# Tuning a nanobody against an ANTAR domain protein

The target is an ANTAR domain-containing protein from Alphaproteobacteria, and the sequence shown may be just one domain of it. The binding site is a largely helical surface that mixes charged side chains with hydrophobic ones. All structures here are computer models, and the binding outcomes are predictions drawn from them, not measurements.

Target sequence: MVDGLRKDRVKPILETTISRYRAFARLKAELEEARSQLEERKLLDRAKLILMKARNIDEQTAYGLIRRTAMNEKKRLVEIAQSIITAAELLR

Starting nanobody: QVQLVESGGGLVQAGGSLRLSCAASGSVSGIFDIGWYRQAPGKERELVAAILLGGGTTYYADSVKGRFTISRDNAKNTVYLQMNSLKPEDTAVYYCAAEVSSYSLIYWGQGTQVTVSS

Residues are numbered sequentially along each chain, not by an antibody scheme. The nanobody reaches the target with its three binding loops, CDR1 to CDR3, and with framework residues Tyr37 and Leu47. Each mutant is built on the best design so far, and its swaps all change the binder.

## D33V

Asp33 in CDR1 forms a salt bridge with the target's Arg67, and both packs against and hydrogen-bonds to the target's Tyr63. In terms of predicted binding, D33V is a large step backward from the starting design. No reliable pose emerges, probably because valine offers neither a charge nor a hydrogen-bonding side chain.

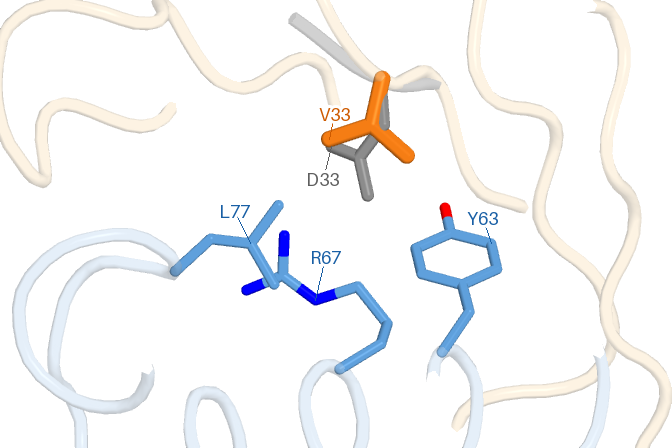
D33V laid onto the earlier design's pose near target Tyr63, Arg67 and Leu77, with the old side chain gray, the new one orange and target residues blue. Each close-up shows one of several predicted models, with close polar atoms joined by dashes; the text goes by what most predictions agree on, which may be fewer bonds.

## G30V/Y59Q

Gly30 in CDR1 only grazes target Gln37. Tyr59 in CDR2 lies against target Tyr63, Gly64 and Arg68, hydrogen-bonding to the last. The mutant's predicted affinity is far lower than the starting design's, and its placement is uncertain. Losing the broad aromatic ring is a plausible cause, though valine could also strain a loop that had a flexible glycine.

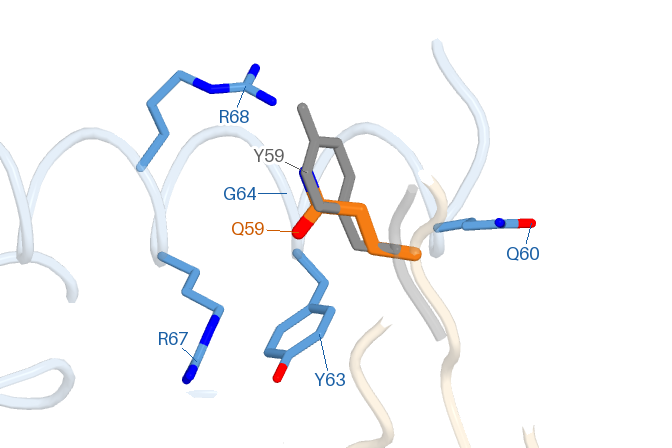
Y59Q with target Tyr63, Gly64 and Arg68.

## E99T

Glu99 in CDR3 pairs with target Arg67, packs against target Arg76 and Leu77, and hydrogen-bonds to that leucine's backbone. The computed effect of E99T is strongly unfavorable for binding. The model finds no convincing complex, suggesting that a short, neutral threonine cannot replace an acid between these arginines.

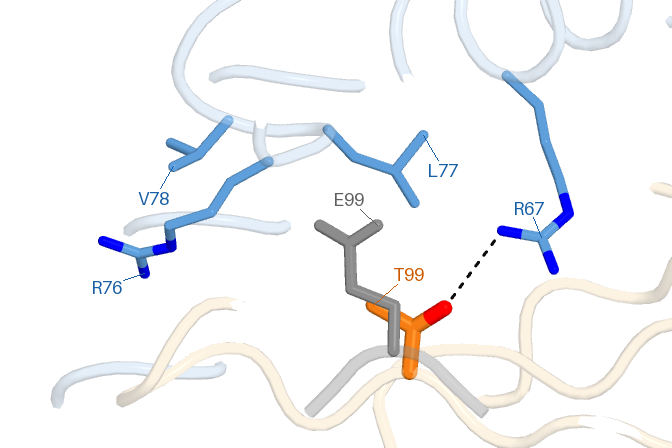
E99T with target Arg67, Arg76 and Leu77.

## A50L

Ala50 in CDR2 rests against target Tyr63. With A50L in place, the binder is predicted to underperform the starting design by a wide margin, and it has no settled pose. Leucine keeps the hydrophobic character but adds bulk, so the likely problem is lack of room.

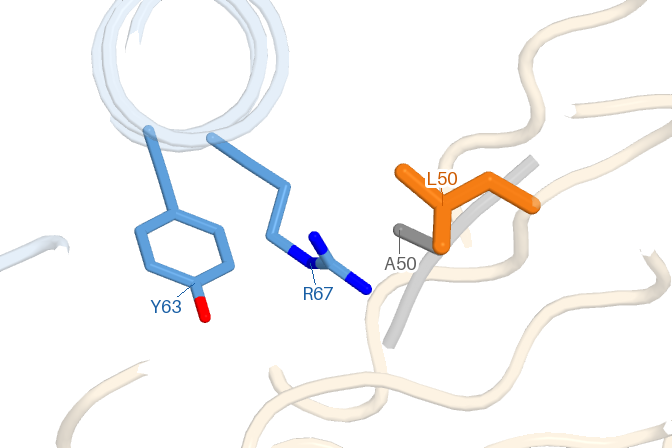
A50L with target Tyr63 and Arg67.

## L52F/T57S/E99R/Y103T

In CDR2, Leu52 touches target Leu44 and Tyr63, while Thr57 hydrogen-bonds to target Glu59 and packs against it, Gln60 and Tyr63. In CDR3, Glu99 holds its salt bridge and Tyr103 has no lasting contact. Modelled with the target, this mutant is a much weaker binder, without a dependable pose. Putting arginine beside the target's arginines probably causes repulsion, but the four swaps cannot be separated.

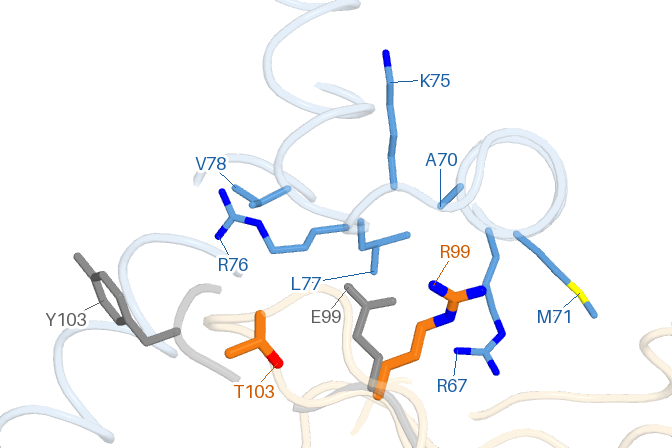
E99R and Y103T with target Arg67, Arg76 and Leu77.

## F32K/D33N/A50D/E99I

Phe32 in CDR1 packs against target Glu40, Arg41 and Leu77. Ala50 sits on target Tyr63, and Asp33 and Glu99 share target Arg67. After these swaps, the binder is expected to hold on far more loosely, and the model cannot place it securely. Both original partners of that arginine are gone, and a new acid at the cramped position 50 seemingly does not compensate.

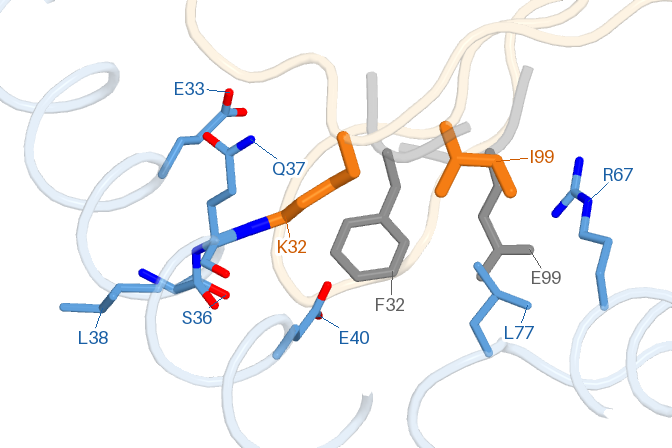
F32K and E99I with target Glu40, Arg67 and Leu77.

## T58L

Thr58 in CDR2 hydrogen-bonds to target Gln60. In terms of predicted binding, T58L is neither a gain nor a loss. Leucine merely brushes target Gln60 and Tyr63, and the binder's Tyr59 stops packing against target Arg68. Hydrogen bonds appear from the binder's Leu53 backbone to target Arg41 and from its Ser102 to target Ser36. The threonine's bond looks dispensable, but the swap is not kept.

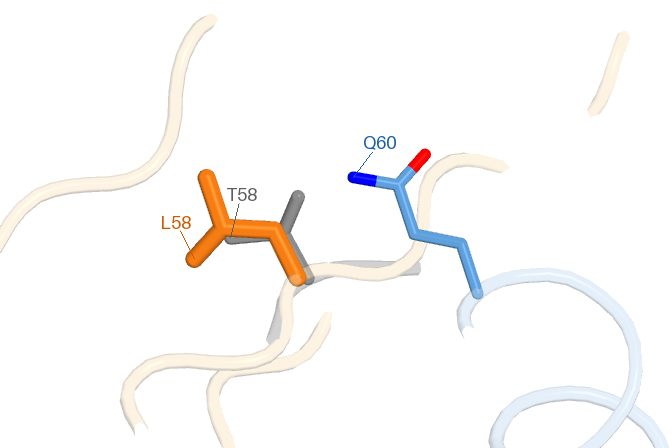
T58L beside target Gln60.

## T58R

The same threonine, with its bond to target Gln60, now becomes arginine. The computed affinity is about the same as the starting design's. Arginine also makes only glancing contact, and the binder's Tyr59 again loses its packing on target Arg68. Tolerance of two such different residues suggests that this side chain contributes little. The starting design remains the best design so far.

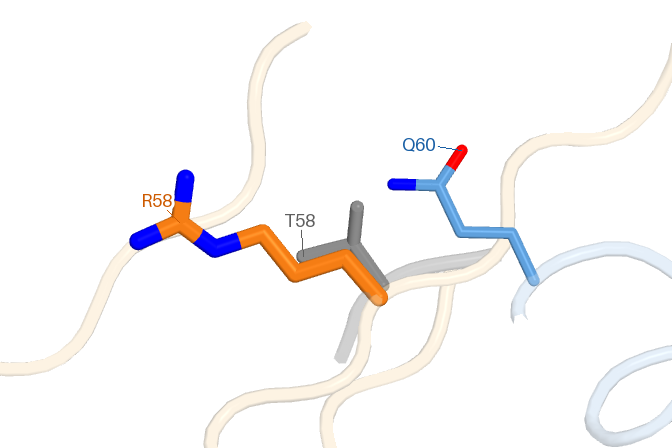
T58R beside target Gln60.

## E99D/Y103K

Glu99 salt-bridges only to target Arg67, while Tyr103 lacks a steady partner. The predicted effect of E99D/Y103K is favorable for binding, and this becomes the best design so far.

Asp99 pairs with both Arg67 and Arg76 of the target and retains the contacts with target Leu77. Lys103 hydrogen-bonds to target Arg76 through its own backbone. The binder's Ser101, Ser102 and Ile106 also gain contacts with target Gln37, Ser36 and Arg76, respectively. A shorter acid may fit better between the arginines, although neither swap is tested alone.

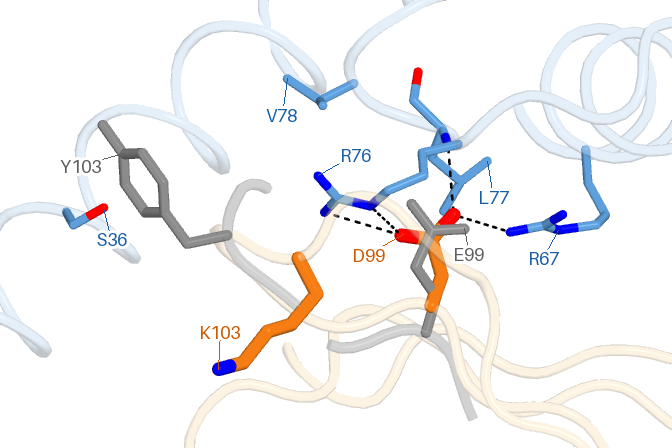
E99D and Y103K with target Arg67, Arg76 and Leu77.

## G54Y

Gly54 in CDR2 hardly reaches target Arg41. With G54Y in place, the binder is predicted to outperform the best design so far, and the swap is carried forward.

Tyrosine packs against target Arg41, Leu44 and Asp45 and hydrogen-bonds to the aspartate. Its ring can cover nonpolar surface while its hydroxyl meets a polar partner, which probably explains why it suits this previously underused patch.

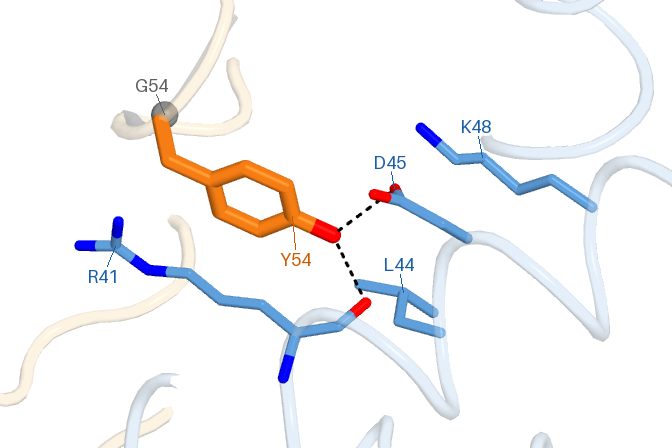
G54Y with target Arg41, Leu44 and Asp45.

## L105P

Leu105 in CDR3 makes no consistent contact with the target. In the model, the L105P mutant is seemingly no different as a binder, and it is set aside.

Proline just skims target Arg76. The binder's backbone bond to that arginine shifts from Lys103 to Ser104, and its Ser102 leaves target Ser36 to replace Ser101 at target Glu40. The loop appears to trade contacts without a net gain.

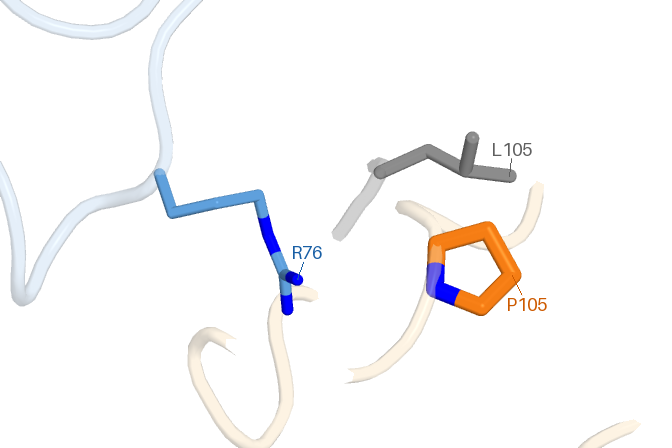
L105P beside target Arg76.

## D33Q

Asp33 still engages target Tyr63 and Arg67, and in this design it also touches target Leu77. After D33Q, the binder is predicted to grip much more loosely than the best design so far, with no trustworthy pose. Glutamine can form hydrogen bonds but is longer and uncharged, so polarity alone seems insufficient here.

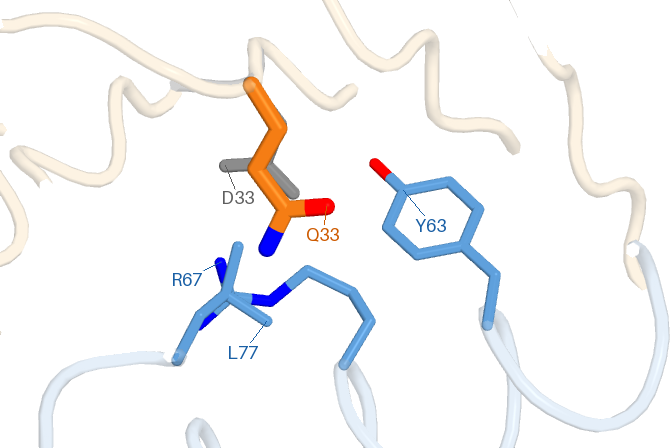
D33Q overlaid on the earlier pose, with target Tyr63, Arg67 and Leu77.

## D33I/L52F/T58W/Y59L

Asp33, Leu52 and Tyr59 all touch target Tyr63, and Thr58 bonds to target Gln60. In terms of computed binding, this mutant is a major step backward, and its docking is unresolved. Losing Asp33 could be enough, given the single swaps there, so little can be inferred about the other three.

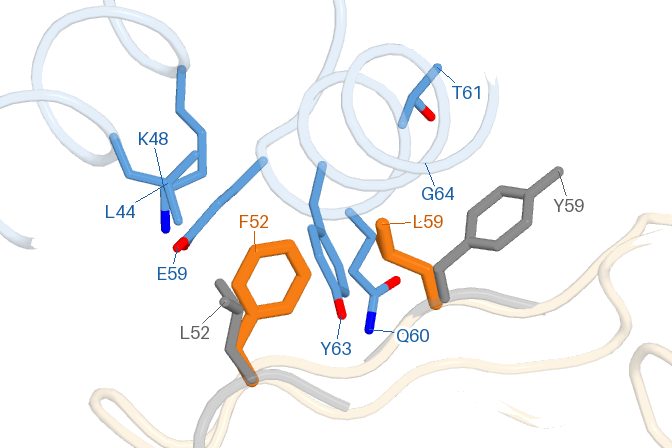
L52F and Y59L overlaid on the earlier pose, with target Leu44, Tyr63 and Gly64.

## I51L/V100I/S101L/S102Y

Ile51 and Val100 use their backbones to hydrogen-bond to target Tyr63 and Arg76, respectively. Ser101 touches target Gln37 and bonds to target Glu40, while Ser102 bonds to target Ser36. The mutant's predicted affinity is far below that of the best design so far.

Ile100 keeps its bond, but Leu51 does not. Leu101 packs against target Gln37 and Glu40. Tyr102 spreads over target Glu33, Ser36 and Gln37, with a backbone bond to target Glu40. Meanwhile, the binder's Asp99 loses its packing on target Arg76 and Leu77, and its Phe32 loses target Glu40. The added bulk may win peripheral contacts at the expense of central ones.

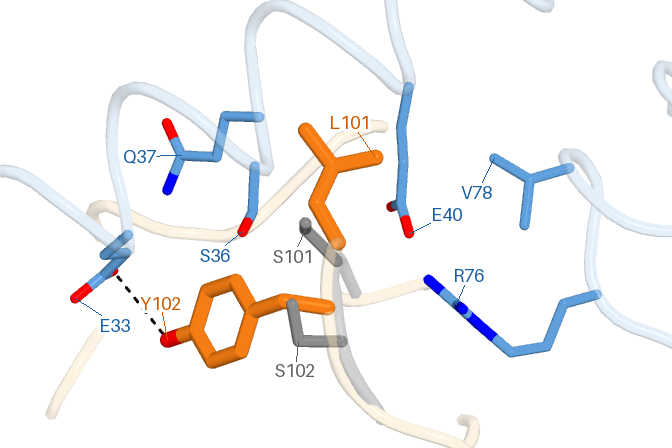
S101L and S102Y with target Glu33, Ser36, Gln37 and Glu40.

## F32L/S101R/S104T/L105P

Phe32 now rests on target Glu40 and Arg41, and Ser101 meets target Gln37 and Glu40. Ser104 grazes target Arg76, while Leu105 has no steady contact. The predicted effect of these swaps is favorable for binding, and all four enter the best design so far.

Leu32 packs against target Leu44 and Leu77, a natural hydrophobic match. Arg101 forms a salt bridge with target Glu33 and lies along target Ser36, Glu40 and Arg76. Pro105 packs on that arginine, Thr104 makes no lasting contact, and the binder's Ser102 and Lys103 lose their hydrogen bonds to the target. Since L105P alone was predicted to be neutral, Leu32 and Arg101 are plausible contributors, but neither is isolated.

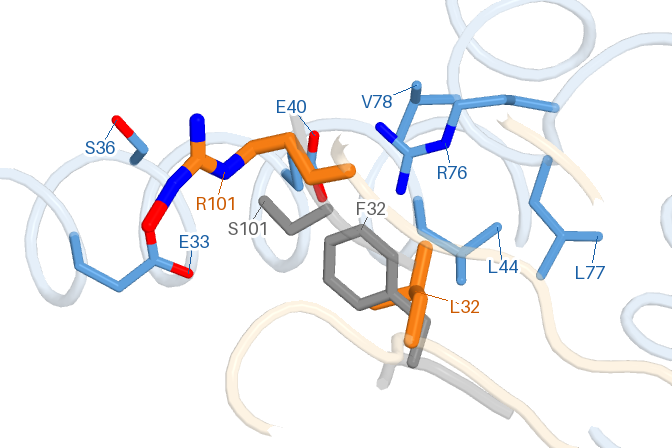
F32L and S101R with target Glu33, Glu40, Leu44 and Leu77.

## D33N/L52H/T57E/Y59F

All four original residues contact target Tyr63. Asp33, Thr57 and Tyr59 also bond to target Arg67, Glu59 and Arg68, respectively. With these swaps, the binder is predicted to fall far short of the best design so far, and no credible pose is found. The lost charge at 33, the missing hydroxyl at 59 and an acid facing target Glu59 could each contribute.

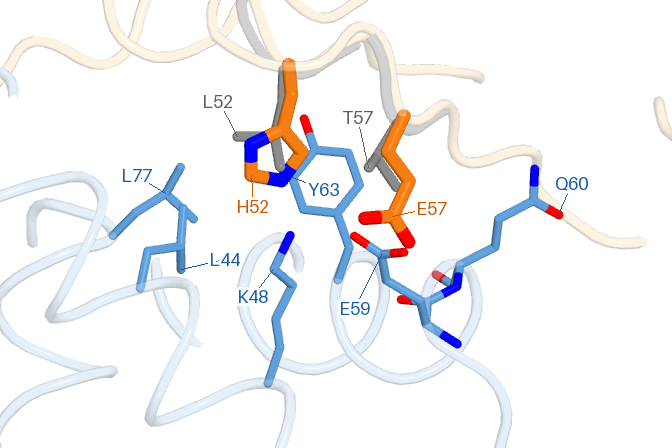
L52H and T57E overlaid on the earlier pose, with target Leu44, Glu59 and Tyr63.

## S29L/A50R/L52I/D99E

Ser29 makes a backbone bond to target Gln37. Ala50 touches target Tyr63 and Arg67, Leu52 touches target Leu44 and Tyr63, and Asp99 bridges target Arg67 and Arg76. Modelled with the target, the mutant is a far weaker binder with no clear pose. Glutamate at 99 supported a pose in the starting design, so suspicion falls more on A50R, which brings bulk and positive charge next to target Arg67.

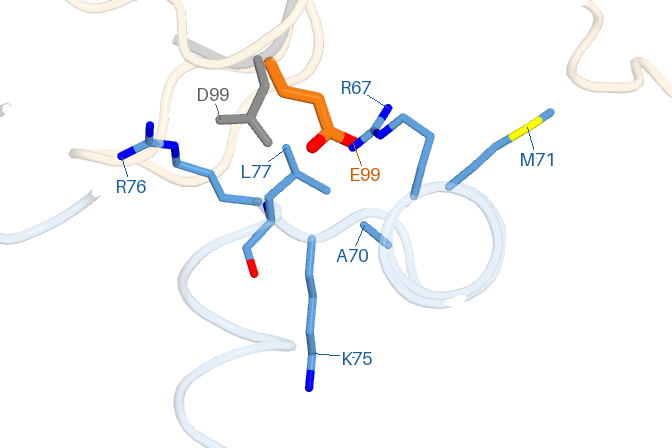
D99E overlaid on the earlier pose, with target Arg67, Arg76 and Leu77.

## D99Q

Asp99 pairs with target Arg67 and Arg76 and also engages target Leu77. After D99Q, the binder is expected to hold on far more loosely than the best design so far.

Glutamine keeps the packing and backbone bond with the leucine but loses both salt bridges. The binder's Ser29 and Ile51 lose their backbone bonds, and its Asp33 stops packing on target Tyr63. New contacts from the binder's Leu52, Arg101 and Ser102 do not compensate. As with E99T, the missing negative charge is the likely cause.

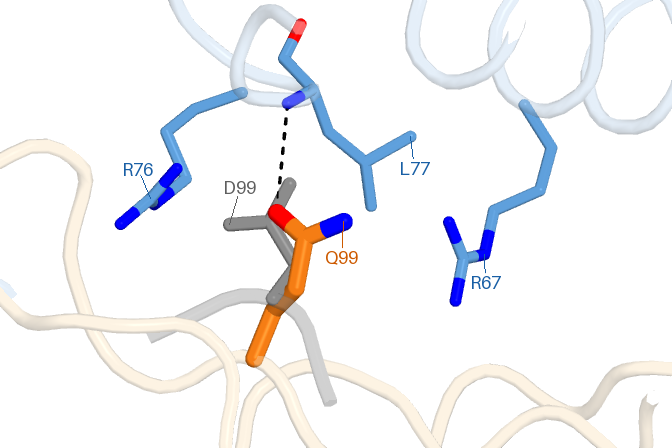
D99Q with target Arg67, Arg76 and Leu77.

## The overall best design

The best design carries F32L/G54Y/E99D/S101R/Y103K/S104T/L105P. It is predicted to bind far better than the starting nanobody, and its interface is modelled with confidence.

Final sequence: QVQLVESGGGLVQAGGSLRLSCAASGSVSGILDIGWYRQAPGKERELVAAILLYGGTTYYADSVKGRFTISRDNAKNTVYLQMNSLKPEDTAVYYCAADVRSKTPIYWGQGTQVTVSS

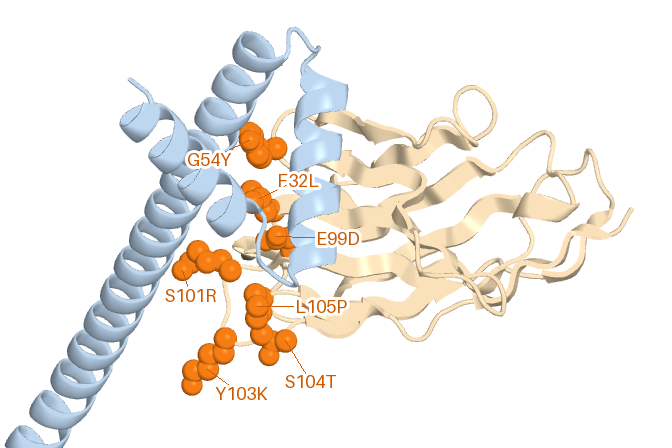
The whole final complex, with the target pale blue, the binder pale orange and the side chains that differ from the start as orange spheres.

## What this target wants from a binder

Above all, the predictions favor acids at binder positions 33 and 99, facing the target's Arg67 and Arg76. Aspartate serves at both, and at 99 it reaches both arginines. Around target Tyr63, they favor a small residue at 50. The binder's Leu52, Thr57 and Tyr59 also line this region and are sensible to keep, though they were changed only in combination.

Tyrosine at 54 is the one predicted gain traced to a single swap, adding packing and a hydrogen bond along the target's Arg41, Leu44 and Asp45. With less certainty, the models favor leucine at 32 against the target's leucines and arginine at 101 toward target Glu33. Positions 58 and 105 tolerate the single swaps tried.

The predictions argue against neutralizing either central acid, even with a polar amide, and against enlarging position 50. They also caution against adding bulk to CDR3 when it disturbs the contacts around Asp99.